# Mutating a nanobody against a bacterial GNAT family acetyltransferase

Target acetyltransferase: MIDLHGQISFAFLKKSRFTGSYKGMRYLLQKQEREKEAPKEEPPAGEDPGEKQAPVTKTVLEAVIWPEPFNYEVTKADKKHGKDFPFCEDGLWEAVGWLNREFEAGHF

Starting nanobody, numbered sequentially along the chain: QVQLVESGGGLVRTGGSLRLSCAASGSISEISRAKWYRQAPGLQREWIATIYYGGLVKYASSVEGRFTGSRENEETVYLYLNNLEPEDTAVYYCEVRLDGSDDHYWGQGTQVTVSS

This is the structural model for those sequences.
């Protein structure tokens, strides 16, 4: 099984992505910003018409798997399979659990 | 309409065993992780185990070696309580996060009472 205890920390993921391989499955863990649906409230009367609302984003932990032999950037999108997890300590271990489940099911 | 139901508590003698169950019903999403806590009267709630996606389990040092967490399926986890002592007497709670949700769900708790 993939055991990353002692090899990766949540603090590392705040600054860097992590990639690895396990028996034919490549994987990546990274911080990712996802765009939420923008609020659709009308602006108050008298606001500058040129002002736009910034997109609301949420930070997630993205896990991605794909089959060997290529790295993340070279592998075609239709070969990649991903899932988002909360960007926190628990989310890291949820993601590692998911990597192992996908490996055991052969979903790469 | 997710309902989280703990069960399996009861009265046992010192040295006995119980299996607690935590089941999410009314959901099409699976449990991404489940945390077990306990609270004895007059004390703060204590974390005891977390069961993650794929069945990885982490334990508090106070219960490691005696309690075992496991995942039964996408909607149900267990906590096996072995070699119970009177100080294990508490209400046991399960808290889950479902896959694809930011919401956390708590059960109402199941009473465990260990007699000498």
């Amino acid at each position: 099984m993939i055991d990353l205890h002692g090899q990766i920390s949540f603090a590392f993921l705040k600054k860097s992505r992590f990639t690895g391989s396990y028996k034919g499955m490549r994987y990546l863990l990274q911080k990712q910003e996802r765009e939420k649906e923008a609020p659709k409230e009308e602006p108050p009367a008298g606001e500058d018409p040129g002002e736009k609302q910034a997109p609301v984003t949420k930070t997630v932990l993205e896990a991605v798997i794909w089959p060997e032999p290529f790295n993340y950037e070279v592998t075609k999108a239709d070969k990649k399979h991903g899932k988002d997890f909360p960007f926190c300590e628990d989310g890291l271990w949820e993601a590692v659990g998911w990597l192992n489940r996908e490996f055991e099911a052969g979903h790469f | 309409q997710v309902q989280l139901v703990e069960s399996g508590g009861g009265l046992v003698r010192t040295g006995g065993s119980l299996r607690l169950s935590c089941a999410a019903s009314g959901s099409i999403s699976e449990i991404s992780r489940a945390k077990w806590y306990r609270q004895a009267p007059g004390l703060q709630r204590e974390w005891i185990a977390t069961i993650y996606y794929g069945g990885l389990v982490k334990y508090a040092s106070s219960v490691e070696g005696r309690f075992t967490g496991s995942r039964e399926n996408e909607e149900t986890v267990y906590l096996y309580l072995n070699n119970l002592e009177p100080e294990d007497t508490a209400v046991y709670y399960c808290e889950v996060r479902l896959d694809g949700s930011d919401d956390h769900y708590w059960g109402q708790g199941t009473q465990v009472t260990v007699s000498s």

All structures and outcomes here came from computer prediction, and none was tested experimentally.

## 1. K58R

The nanobody's Lys58, in CDR2, lay against Trp93 on a target helix. With arginine there, predicted affinity decreased sharply, and the starting design remained the running best. The mutant could not be placed reliably on the target. Arginine keeps the charge, so its broader tip may have suited the tryptophan less well.

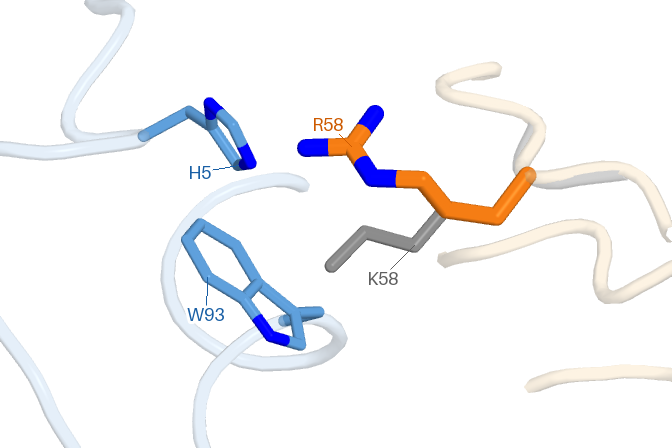
K58R overlaid on the starting pose near target His5 and Trp93, with the old side chain gray, the new one orange and target residues blue. Dashes in these pictures mark polar contacts in a single prediction; the text follows the consensus of the predictions, so the two can differ.

## 2. G54A

Gly54 in CDR2 only grazed the target's Gly97. The alanine mutant was expected to be a much weaker binder and was dropped. Its position on the target was uncertain, and the original contacts did not explain so large an effect from one methyl group.

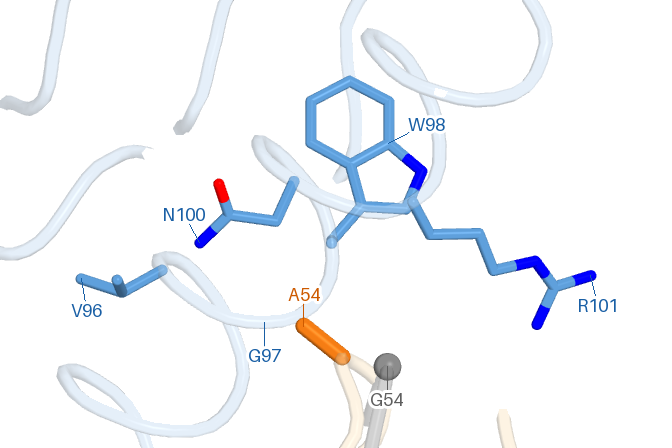
G54A overlaid on the starting pose near target Gly97, Asn100 and Arg101.

## 3. K58Y/R97K

The nanobody's Lys58 touched target Trp93, while Arg97 in CDR3 rested on target Pro86 and formed a salt bridge with Glu94. Predicted binding was greatly reduced, with no dependable binding mode, and the pair was discarded. Tyrosine removes a charge and lysine shortens the reach toward Glu94, so either could have contributed.

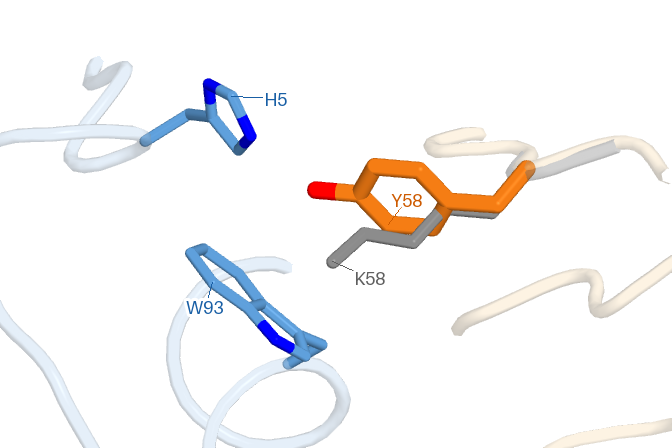
K58Y overlaid on the starting pose near target His5 and Trp93.

## 4. E30D/Y53D

Glu30 in CDR1 paired with target Arg101, and Tyr53 in CDR2 contacted target Phe85, Glu94, Gly97, Trp98 and Arg101. These mutations were predicted to diminish binding severely and were not kept. No clear arrangement emerged. Replacing a broad ring with an acid near Glu94 plausibly hurt, though the shorter acid at position 30 might also have mattered.

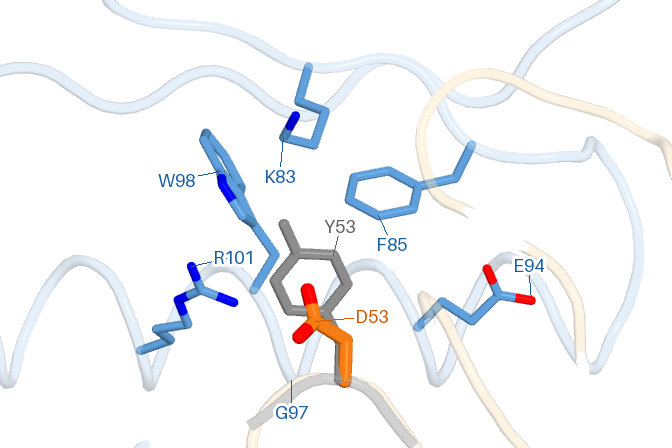
Y53D overlaid on the starting pose near target Phe85, Glu94, Trp98 and Arg101.

## 5. S32A/G54A

Ser32 in CDR1 hydrogen-bonded to target Glu94, and Gly54 brushed target Gly97. The double mutant was predicted to bind far more weakly than the starting design, which stayed in place. Its pose was unresolved. G54A alone had fared similarly, so this said little about the serine.

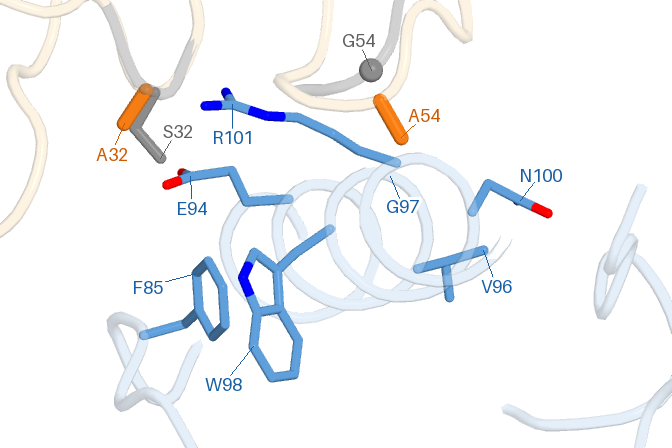
S32A/G54A overlaid on the starting pose near target Glu94, Gly97 and Arg101.

## 6. D102Y

Asp102 in CDR3 made a salt bridge with the target's own Lys58, on a strand. Tyrosine brought a steep decrease in predicted affinity and was rejected. The complex was poorly defined, perhaps because a bulky neutral ring could not replace the charge pair.

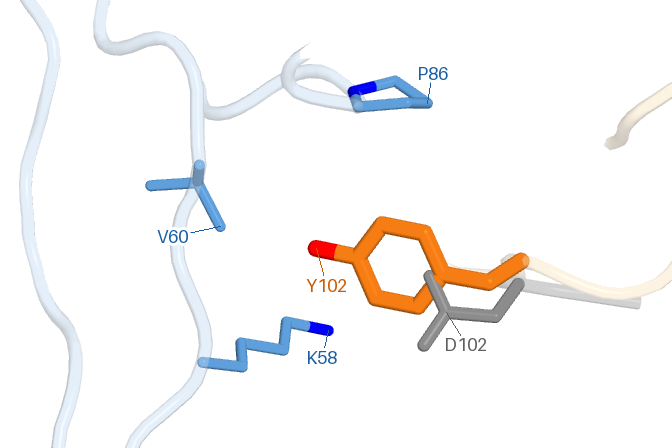
D102Y overlaid on the starting pose near target Lys58, Val60 and Pro86.

## 7. Y52N

Tyr52 in CDR2 hydrogen-bonded to target Asp90 and nestled against Asp90, Trp93 and Glu94. The asparagine mutant was expected to be a far weaker binder, leaving the running best as it was. No trustworthy pose was found. Asparagine can form hydrogen bonds, but probably lacked the reach and surface to span those helical residues.

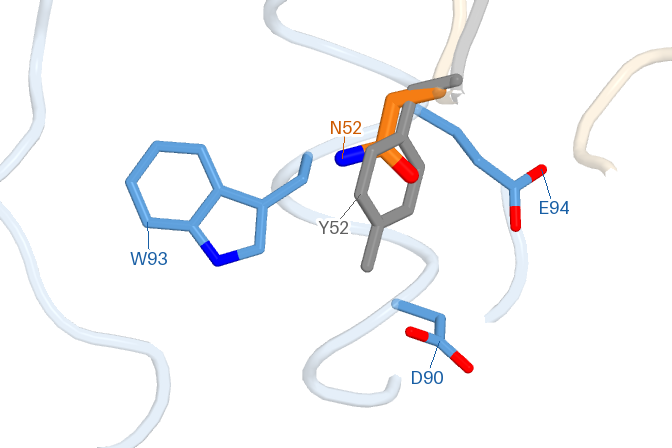
Y52N overlaid on the starting pose near target Asp90, Trp93 and Glu94.

## 8. L56I/D99H

Leu56 in CDR2 leaned on target Trp93, and Asp99 in CDR3 formed a salt bridge with Lys83 on a target strand. Predicted binding was strongly reduced, and both mutations were set aside. The nanobody's placement was unclear. Isoleucine branches closer to the backbone and histidine lacks the negative charge, but their effects could not be separated.

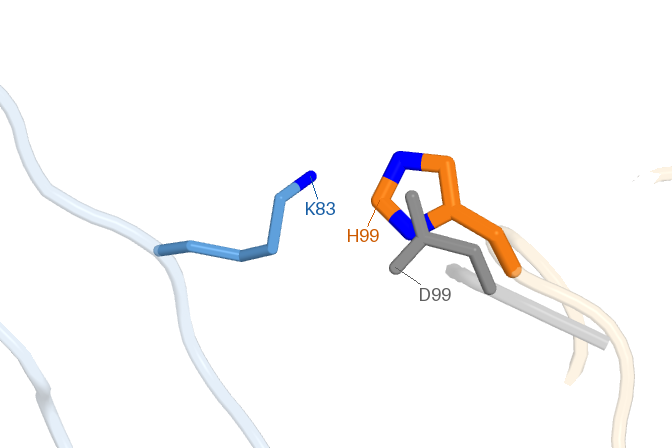
D99H overlaid on the starting pose near target Lys83.

## 9. G54R

The nanobody's Gly54 sat at the edge of contact with target Gly97. Arginine was predicted to diminish binding drastically and was not adopted. Without a reliable pose the cause was uncertain, but a long cation may have been unwelcome near target Arg101.

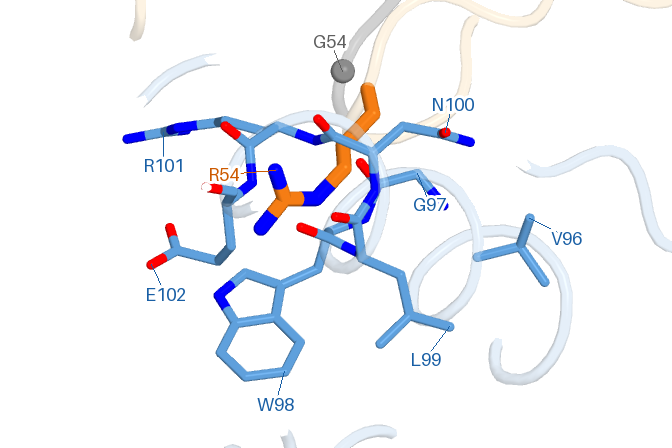
G54R overlaid on the starting pose near target Gly97, Asn100 and Arg101.

## 10. R97Y

The nanobody's Arg97 touched target Pro86 and paired with Glu94. This mutant was predicted to bind more weakly, so the starting design stayed the running best. Tyr97 made no consistent target contact, and the bridge from nanobody Asp102 to target Lys58 disappeared. The nanobody's Arg33 gained packing and a salt bridge with target Asp90, apparently too little to offset the CDR3 losses.

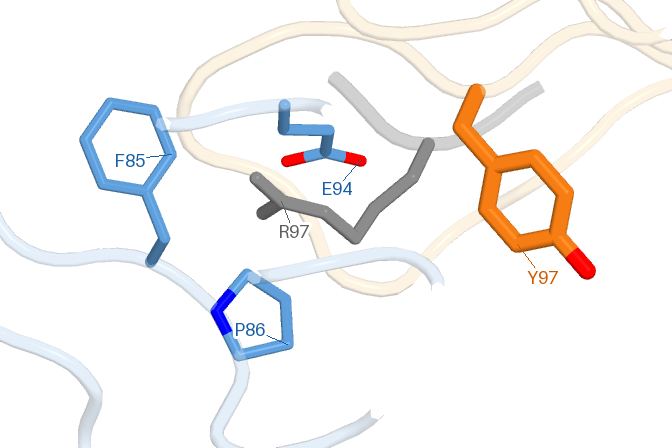
R97Y with target Phe85, Pro86 and Glu94.

## 11. Y53P

The nanobody's Tyr53 spread from target Phe85 across Glu94, Gly97, Trp98 and Arg101. Predicted affinity decreased with proline, which was dropped. The binding mode was uncertain. Like aspartate, proline probably could not cover the same surface, and it also restricts the backbone.

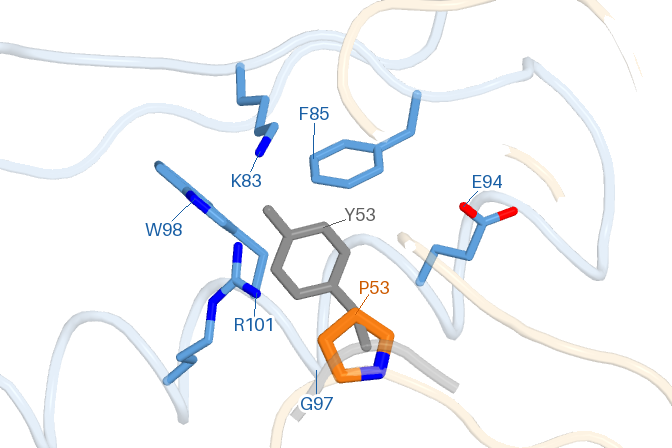
Y53P with target Phe85, Glu94, Trp98 and Arg101.

## 12. Y52L/D99E

The nanobody's Tyr52 engaged target Asp90, Trp93 and Glu94, while its Asp99 paired with target Lys83. The mutant was expected to be a much weaker binder and went no further. It had no well-defined pose. Leucine cannot hydrogen-bond to Asp90 and glutamate lengthens the acid, so either might have been responsible.

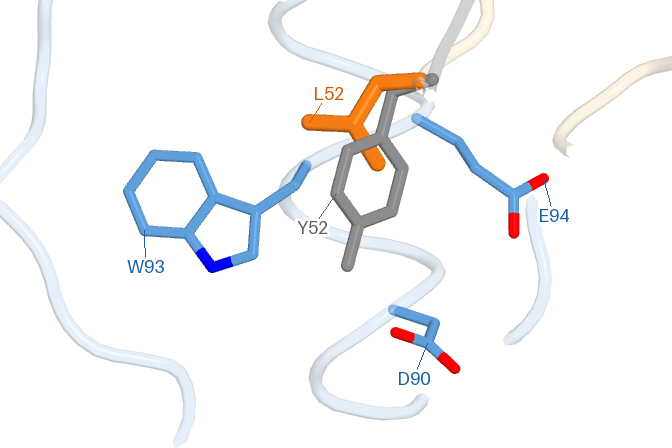
Y52L overlaid on the starting pose near target Asp90, Trp93 and Glu94.

## 13. S32A/R33S

In CDR1, Ser32 hydrogen-bonded to target Glu94, and Arg33 pressed against the same glutamate. Predicted binding was improved, and this mutant became the running best. Ala32 made only glancing contact with Glu94, while Ser33 both packed against it and supplied a hydrogen bond. The bond had moved one residue along, and the smaller side chains may have let the loop sit more comfortably.

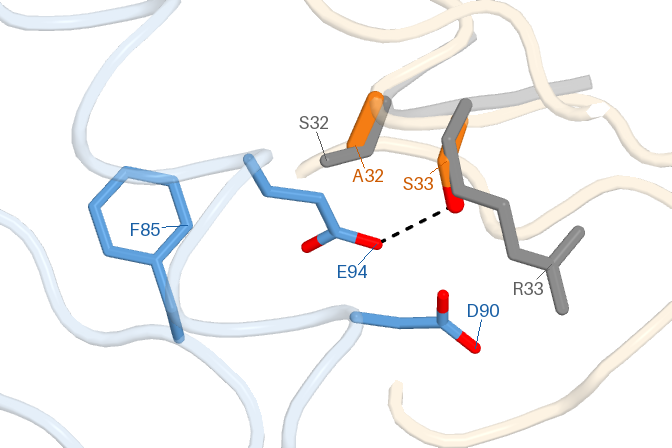
S32A/R33S with target Phe85, Asp90 and Glu94.

## 14. G54A

In the new running best, Gly54 still just skimmed target Gly97. Alanine was predicted to boost binding greatly and was carried forward. Ala54 packed against target Asn100 and Arg101, and the nanobody's Leu56 gained contact with target Val96, although Tyr53 lost target Phe85.

This mutant differed from mutant 5 only by R33S, so the benefit of Ala54 appeared to depend on that mutation. Removing the long arginine may have let CDR2 settle where a methyl group was useful, though the contacts did not establish this.

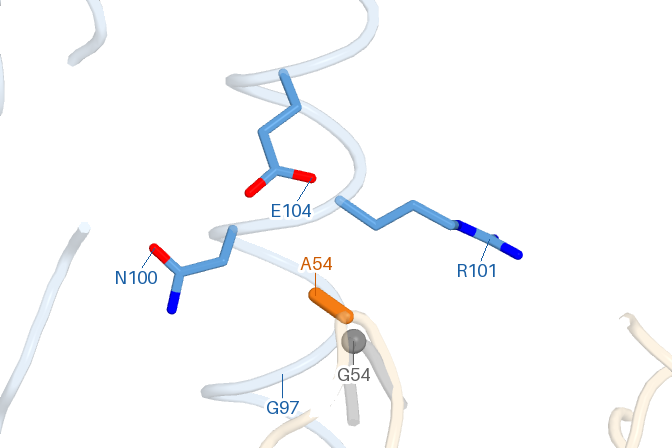
G54A with target Gly97, Asn100, Arg101 and Glu104.

## 15. Y52H/A54D

The nanobody's Tyr52 contacted target Asp90, Trp93 and Glu94, and its Ala54 sat against target Asn100 and Arg101. Predicted affinity decreased heavily relative to mutant 14, which remained the running best. The pose was unreliable. Histidine has less reach than tyrosine, and aspartate put a charge into a close contact, but neither could be singled out.

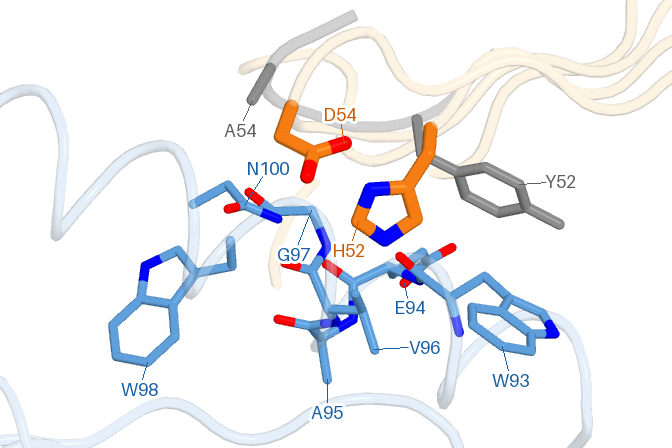
Y52H/A54D overlaid on the running best's pose near target Trp93, Glu94, Gly97 and Asn100.

## 16. Y52I

The nanobody's Tyr52 retained its hydrogen bond to target Asp90 and its packing on Trp93 and Glu94. With isoleucine, the design was predicted to bind much more weakly, and the mutation was discarded. No convincing placement emerged. Every replacement here lacked the tyrosine's long, hydroxyl-tipped ring, suggesting that neither polarity nor hydrophobicity alone sufficed.

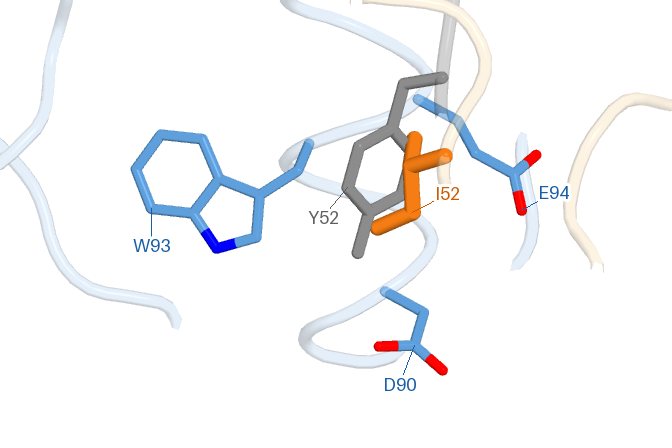
Y52I overlaid on the running best's pose near target Asp90, Trp93 and Glu94.

## What the target wants

The overall best was mutant 14, carrying S32A/R33S/G54A. It had a confidently modelled interface and was expected to be a far stronger binder than the starting design.

Final nanobody: QVQLVESGGGLVRTGGSLRLSCAASGSISEIASAKWYRQAPGLQREWIATIYYAGLVKYASSVEGRFTGSRENEETVYLYLNNLEPEDTAVYYCEVRLDGSDDHYWGQGTQVTVSS

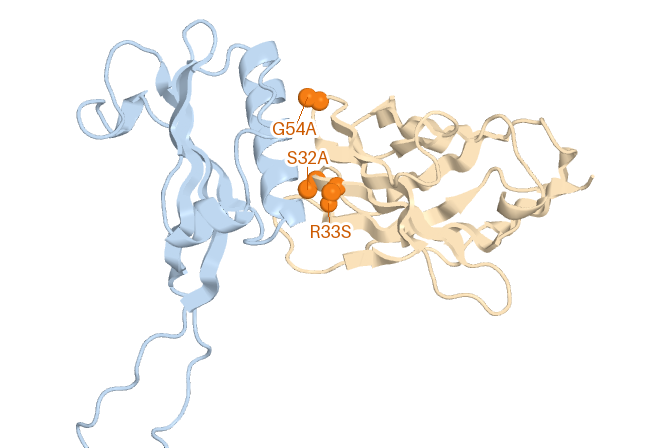
The final complex, with the target pale blue, the nanobody pale orange and the mutated side chains as orange spheres.

The predictions favored CDR2 covering the target's helical surface from Asp90 to Arg101. That meant tyrosines at nanobody positions 52 and 53, Leu56 against target Trp93 and Val96, and nanobody Lys58 against Trp93. They also favored small residues at 32, 33 and 54, with Ser33 bonding to target Glu94 and Ala54 helping only once Ser33 was present.

Salt bridges surrounded this core: nanobody Glu30 with target Arg101, Lys35 with Asp90, Arg97 with Glu94, Asp99 with Lys83, and Asp102 with target Lys58. The predictions favored keeping them, although Lys35 was never mutated and Glu30 and Asp99 changed only alongside other residues. They argued against shrinking either tyrosine, placing a charge at 54, swapping nanobody Lys58 for arginine, or trading the CDR3 charges at 97 and 102 for aromatic rings.